# A nanobody meets an ArsR-family regulator

Let's begin with the starting design, a nanobody seated against the helices and an adjoining loop of an ArsR-family DNA-binding transcriptional regulator from Micrococcales.

Here is the target: MDSALRALADPHRRAVLERLSQGPASAGELGALLPISQPAASRHLSVLRDAGLVAVEHDAQRRIYRLRPEPMAEIGDWLQQRQREWEHRFAALHTEIARGKKNRSS

And here is the nanobody: QVQLQESGGGLVQPGGSLRLSCAASGDISSIKQVGWYRQSPGKQRELVATISDGGKTFHVYSVKGRFTISRENAKNAWYLQMNSLKPEDTGVYYCHALNGRNIISWGQGTQVTVSS

The two are predicted to dock like this:
Amino acid sequence: MDSALRALADPHRRAVLERLSQGPASAGELGALLPISQPAASRHLSVLRDAGLVAVEHDAQRRIYRLRPEPMAEIGDWLQQRQREWEHRFAALHTEIARGKKNRSS
Amino acid sequence: QVQLQESGGGLVQPGGSLRLSCAASGDISSIKQVGWYRQSPGKQRELVATISDGGKTFHVYSVKGRFTISRENAKNAWYLQMNSLKPEDTGVYYCHALNGRNIISWGQGTQVTVSS
Repeated sequence: MDSALRALADPHRRAVLERLSQGPASAGELGALLPISQPAASRHLSVLRDAGLVAVEHDAQRRIYRLRPEPMAEIGDWLQQRQREWEHRFAALHTEIARGKKNRSS
Repeated sequence: QVQLQESGGGLVQPGGSLRLSCAASGDISSIKQVGWYRQSPGKQRELVATISDGGKTFHVYSVKGRFTISRENAKNAWYLQMNSLKPEDTGVYYCHALNGRNIISWGQGTQVTVSS
């Protein structure tokens, strides 16, 4: 989780992941998306791979990157759970405020 | 060499539209991809959209459905149609040209400001 969250904190890496959601791509295609040097793009791809967010296959002399959904699903589940907890607590607070007003006003 | 000139930026209300243009001169045949990028104050330059010489497009999620990159071959020009603009779209927008893997030219940038 921590390495995946750190990997998502960069807009270049997010753009790569969004591109890979449309299908696999070569290292060259992914590097061409980014407004940075080829070595910098390669470092971003390594960060994504090391975080488990992408998988790489060798196809002859090319590296083909694919999205791995499992770490993203874990992050998504965690965020959804936090959002449900906050919504539940917020709804409970509103209910108690309404009850307090009615009891005092009646 | 390739020279790029951006235009079409300006001040617009939230919900409004702008069309950015990127005109190229020089060695046009070397251009294999054009991208639009933006930089908000205090942030790094970010990808917005790309279009290949074959017409394949990609738009980042934050603009998908609102922005459309396109090309007009007869004019050696690329466009970014920006609809439903939001304050977070404010920034300097750059076009750049690539020959496949390397950036071969940058535009000067055009300011887009979305404010009421």

Every structure and binding effect we discuss is computed, not measured. Numbering runs sequentially along each chain, without an antibody scheme.

Notice how much framework the binder uses. Its Y37 hydrogen-bonds to the backbone of target L33 and rests on P35, while its L47 also meets L33. Binder Q44 and E46 lie against target P11, with Q44 hydrogen-bonding to H12, and the backbone of binder Y61 bonds to target E18. In CDR2, F58 covers target E18, R19 and Q22, and K56 sits near the like-charged R19. In CDR3, L98 leans on target A32.

Each mutant is built from, and compared with, the best design so far, which we'll call the incumbent.

## F58L

If F58L is made, predicted binding is comparable, so the incumbent stays. Leucine keeps target E18 and R19 and trades Q22 for L33. Binder K64 gains a salt bridge to E18, but Y61 loses its bond there and binder E46 leaves target P11. The gains and losses may simply cancel.

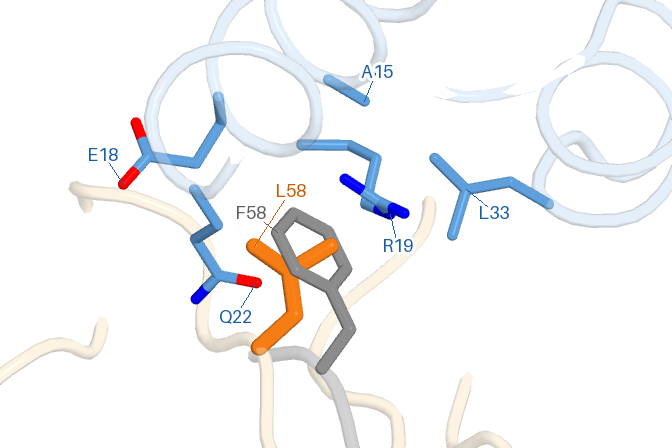
F58L beside target A15, E18, R19, Q22 and L33, with the old side chain gray, the new one orange and target residues blue. Dashes in these pictures mark polar contacts in a single prediction; the description keeps to bonds found in a majority of the models.

## F58T

With F58T, predicted affinity is greatly diminished. Where phenylalanine covered target E18, R19 and Q22, we now have no dependable placement of the binder at all. Threonine is short, polar and branched near the backbone, so it probably cannot cover that surface.

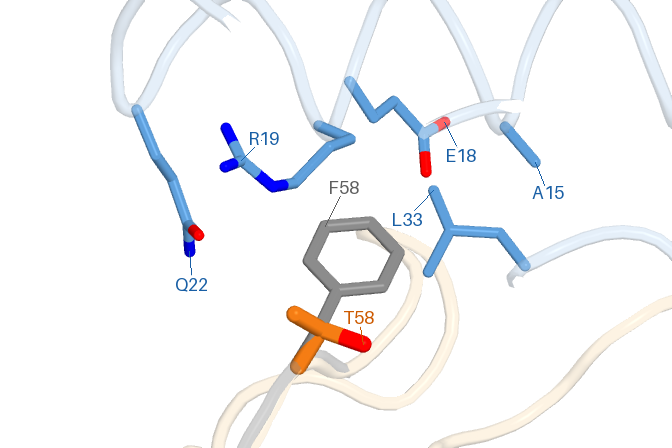
F58T laid onto the earlier design's pose, with target A15, E18, R19, Q22 and L33.

## K56R/F58L

K56R/F58L is expected to leave the binder's hold much looser than the incumbent's. No convincing complex emerges. Since F58L alone is neutral, suspicion falls on K56R, at least in this pairing. Perhaps its bulkier positive group is harder to accommodate beside target R19.

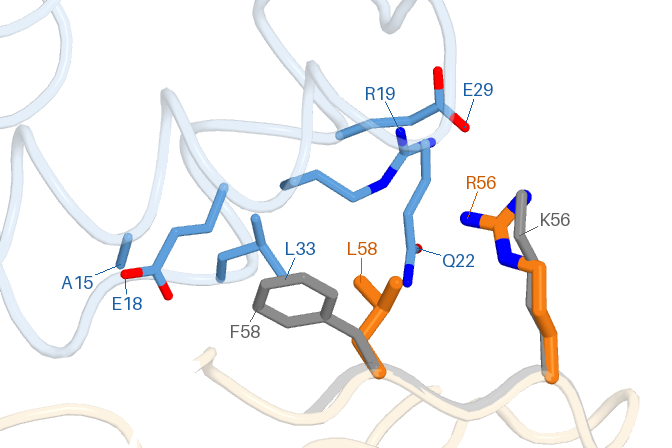
K56R/F58L laid onto the earlier design's pose, with target A15, E18, R19, Q22, E29 and L33.

## L98V/I104R

In terms of predicted binding, L98V/I104R makes the binder far superior, and this mutant becomes the incumbent. Both changes are in CDR3. Valine meets target A32, just as leucine did. But look at position 104: isoleucine had no steady contact, whereas arginine hydrogen-bonds to the backbone of target G31 and L34. Backbone carbonyls are often exposed where a helix ends, and they suit a long, positive donor. That is a plausible reason, although this pair alone cannot assign the credit.

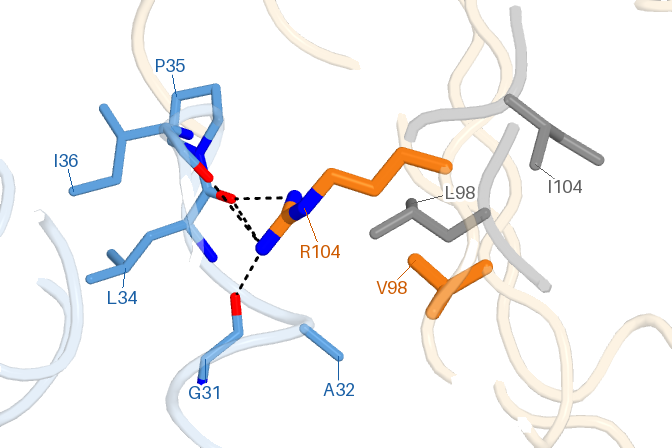
L98V/I104R with target G31, A32, L34, P35 and I36.

## T57I/R104H

If we make T57I/R104H, binding is predicted to be much poorer. In CDR2, position 57 only grazes target Q22 with either residue. Histidine at 104 gives up arginine's backbone bonds and merely brushes target L34 and I36, while binder E46 loses P11. Histidine's shorter reach is the likelier culprit, though the changes arrive together.

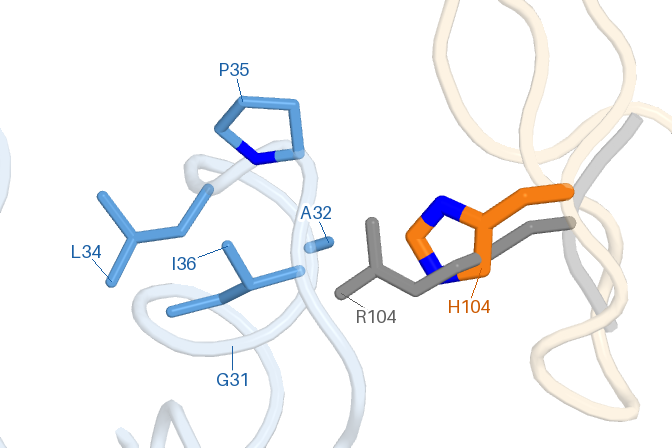
R104H with target G31, A32, L34, P35 and I36.

## Q33I/H96I

For Q33I/H96I, computed affinity is sharply diminished. In the incumbent, Q33 of CDR1 hydrogen-bonds to the backbone of target A32, and H96 of CDR3 just skims that residue. The mutant cannot be placed reliably. Isoleucine's side chain cannot supply that bond, which may matter, but we cannot separate the two changes.

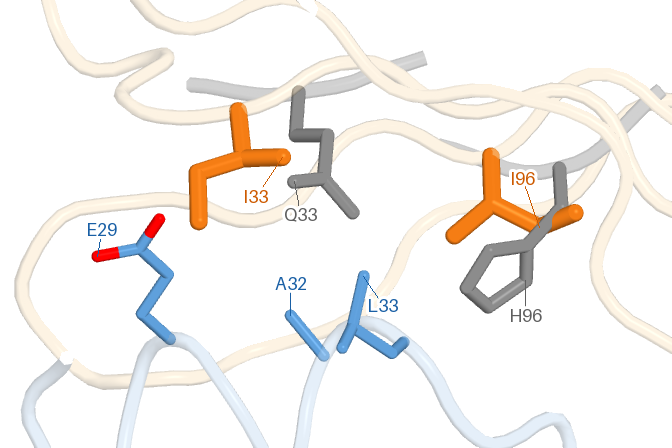
Q33I/H96I with target E29, A32 and L33.

## T50D

T50D leaves the modelled hold on the target far looser. This CDR2 threonine hardly touches target L33, yet with aspartate the binder finds no clear seat. A charge beside a leucine, where water is likely scarce, could be costly.

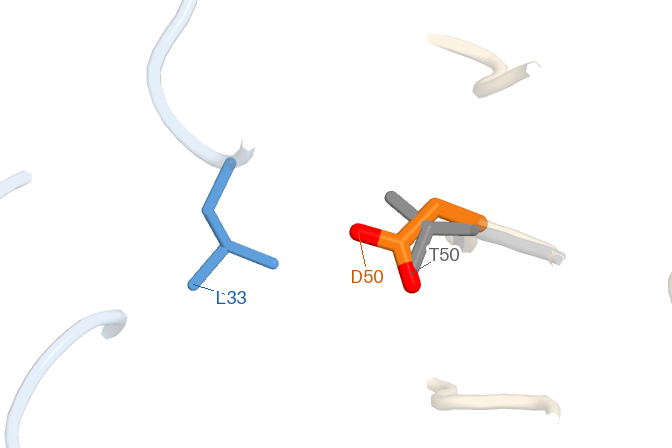
T50D laid onto the earlier design's pose, with target L33.

## T57N

As for binding, T57N is predicted to put the binder on par with the incumbent, so we keep threonine. Both residues make only glancing contact with target Q22. Swapping one small polar side chain for another seems to matter little at this edge.

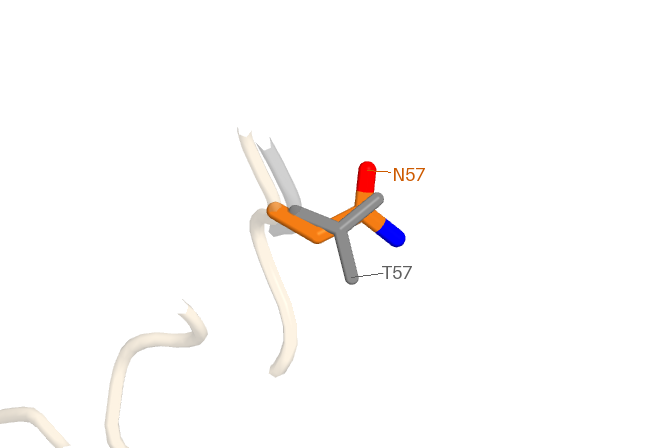
T57N, with no target residue close enough to be drawn.

## F58L alongside L98V/I104R

If F58L is made now, binding is expected to be better, and we carry it into a new incumbent. Phenylalanine here covered target E18, R19, Q22 and L33, and leucine keeps all but Q22. Its neighbors take over that residue: binder K56 lies against it, and the T57 backbone hydrogen-bonds to it. Binder L47 also gains target A15, while the E46 contact with P11 and the Y61 bond to E18 disappear.

Remember that this same change is neutral in the starting design. Perhaps, with CDR3 anchored, the smaller side chain lets CDR2 settle closer.

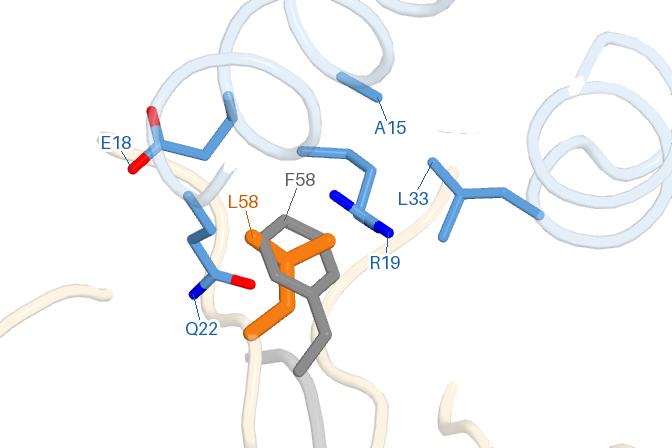
F58L with target A15, E18, R19, Q22 and L33.

## R104M

With R104M, predicted affinity falls far below the incumbent's. Arginine bonded to the backbone of target G31 and L34 and rested on A32; the mutant has no trustworthy binding arrangement. Methionine is long and flexible but neither charged nor a hydrogen-bond donor, which suggests that length alone is insufficient.

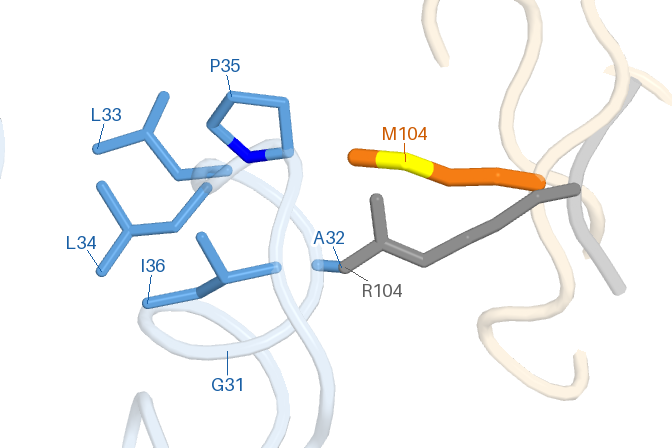
R104M laid onto the earlier design's pose, with target G31, A32, L33, L34, P35 and I36.

## V98L

V98L leaves the predicted hold about as it was, and valine stays. Either side chain meets target A32. Binder R104 adds a bond to the A32 backbone, while Y37 and Q44 lose their packing against target L33 and H12, respectively. Since restoring leucine makes so little difference, the earlier paired gain most likely comes from I104R.

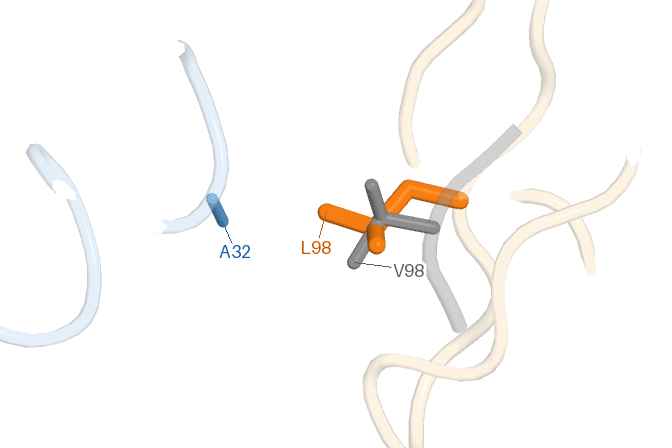
V98L with target A32.

## T50R/L58Q

In terms of modelled binding, T50R/L58Q makes the binder far inferior. No reliable complex is found. Arginine puts bulk and charge where threonine only brushed target L33, and glutamine puts an amide where leucine covered E18, R19 and L33. Either change could spoil the fit.

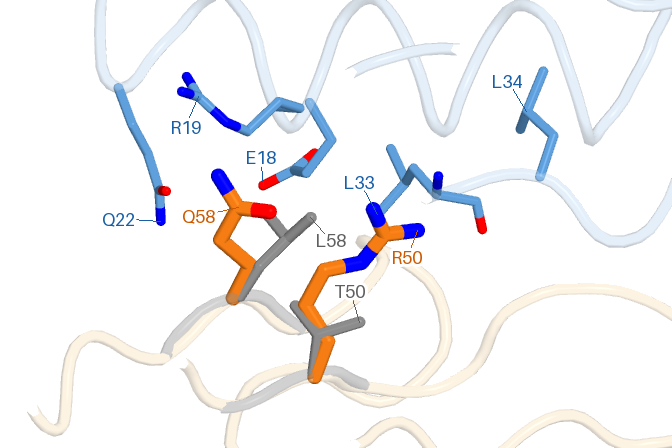
T50R/L58Q laid onto the earlier design's pose, with target E18, R19, Q22, L33 and L34.

## Q33A/L58Y

If Q33A/L58Y is made, we expect much poorer binding. Binder Q33 now only skims target A32 and L33, while L58 sits against E18, R19 and L33. Tyrosine may be too large or polar there, or the glutamine may matter more than it appears. With the mutant's placement uncertain, the contacts cannot decide.

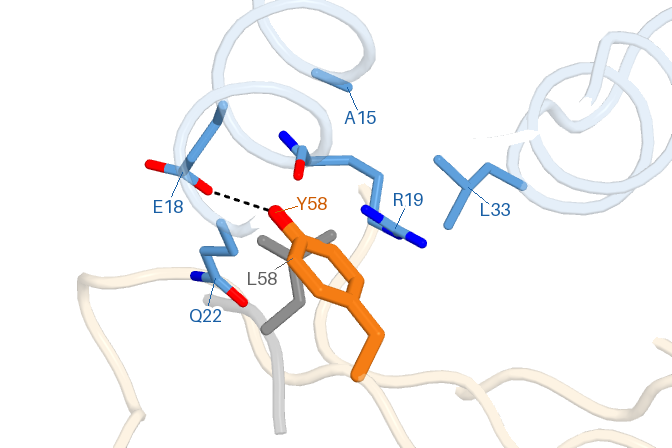
L58Y with target A15, E18, R19, Q22 and L33.

## T57L/L58F

For T57L/L58F, predicted affinity is diminished. Phenylalanine trades target L33 for Q22, and position 57 loses its backbone bond to Q22. Binder K56 leaves Q22 and again approaches the positive R19, L47 loses target A15, and the K64 salt bridge to E18 breaks. Binder Q33 and Y61 regain their hydrogen bonds, apparently without compensating. This looks much like undoing F58L, although T57L may contribute.

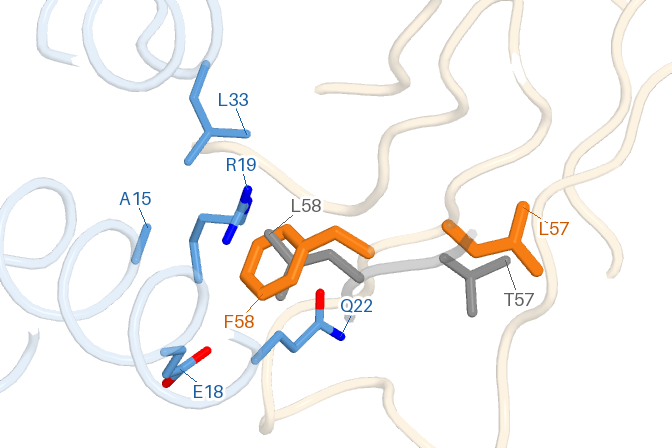
T57L/L58F with target A15, E18, R19, Q22 and L33.

## L58V

L58V leaves the computed hold much looser. Valine still meets target E18 and R19 but loses L33, which binder T50 now contacts instead. Think back to threonine, which has a similar shape. Valine's result suggests that being nonpolar is not enough, and that a short side chain branching near the backbone fits poorly here.

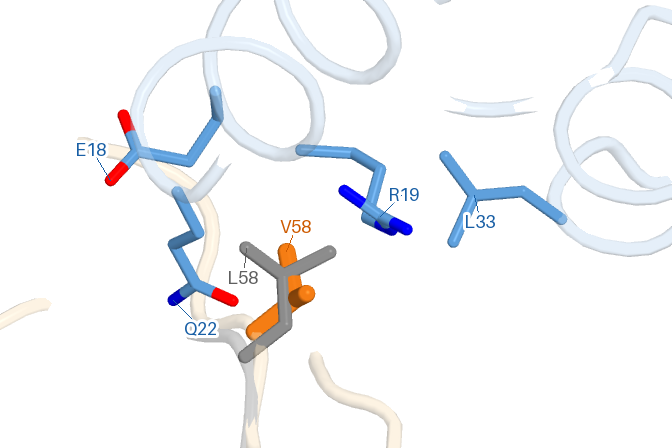
L58V with target E18, R19, Q22 and L33.

## T50Y/H59K

In predicted binding, T50Y/H59K is far inferior to the incumbent. Unlike threonine, tyrosine presses against target R19 and L33 and hydrogen-bonds to Q22. Position 59, also in CDR2, grazes E18 before and after. Binder E46 and N102 gain target P11 and A32, respectively. However, L58 loses target L33, and R104 swaps its backbone bond with G31 for one with I36. The added contacts don't explain such a drop; tyrosine may displace better interactions, but H59K could also be responsible.

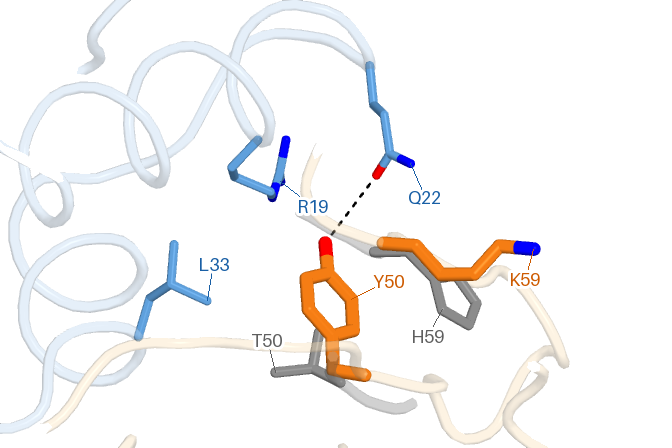
T50Y/H59K with target R19, Q22 and L33.

## R104S

If we make R104S, predicted binding is far poorer, and the binder has no well-defined position. Serine can donate a hydrogen bond, but it is uncharged and probably too short to reach the backbone of target G31 and L34 as arginine does.

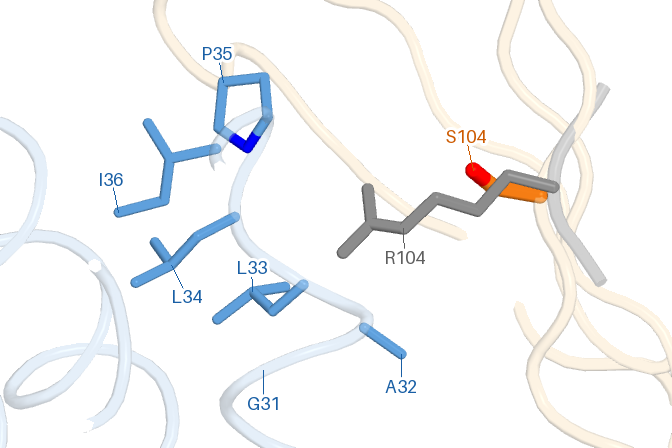
R104S laid onto the earlier design's pose, with target G31, A32, L33, L34, P35 and I36.

## T50A

With T50A, predicted affinity is retained, and the incumbent stands. Alanine, like threonine, only brushes target L33. The hydroxyl seems dispensable, and being small and uncharged may be enough here.

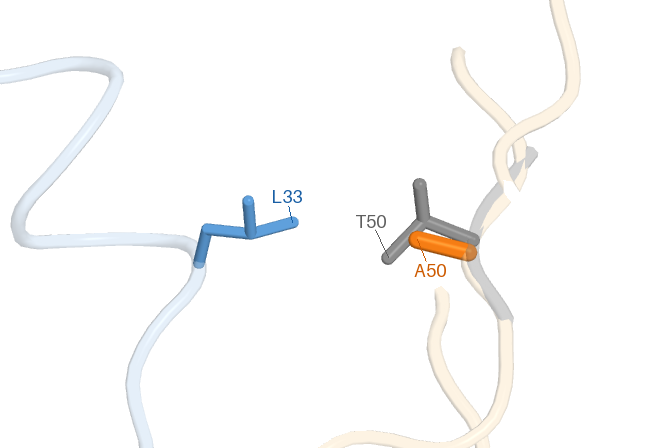
T50A with target L33.

## What this target wants from a binder

Our best design carries F58L/L98V/I104R. It is predicted to bind far better than the start, with moderate confidence in the modelled interface.

Here is its sequence: QVQLQESGGGLVQPGGSLRLSCAASGDISSIKQVGWYRQSPGKQRELVATISDGGKTLHVYSVKGRFTISRENAKNAWYLQMNSLKPEDTGVYYCHAVNGRNIRSWGQGTQVTVSS

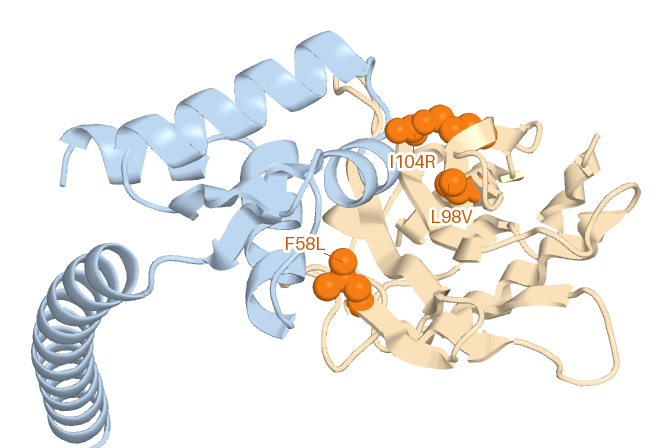
The whole final complex, with the target pale blue, the binder pale orange and the F58L/L98V/I104R side chains as orange spheres.

So what should you take away? The predictions favor arginine at binder position 104, a long, positive donor for the backbone of target G31 and L34. At 58 they favor a nonpolar side chain spanning target E18, R19 and L33, with leucine ahead of phenylalanine once the CDR3 changes are present.

Around these, binder K56 and the T57 backbone hold target Q22, and either valine or leucine at 98 covers A32. The unchanged framework supplies the rest: Y37 and L47 meet target L33; Y37, R45 and W106 gather around P35; Q44 bonds to H12; and K64 pairs with E18.

The predictions argue against methionine or serine at 104, valine or threonine at 58, and probably arginine at 56. The other unfavorable pairs call for caution without identifying either change as the cause. At binder position 50, beside target L33, they favor avoiding aspartate and keeping a small, uncharged threonine or alanine.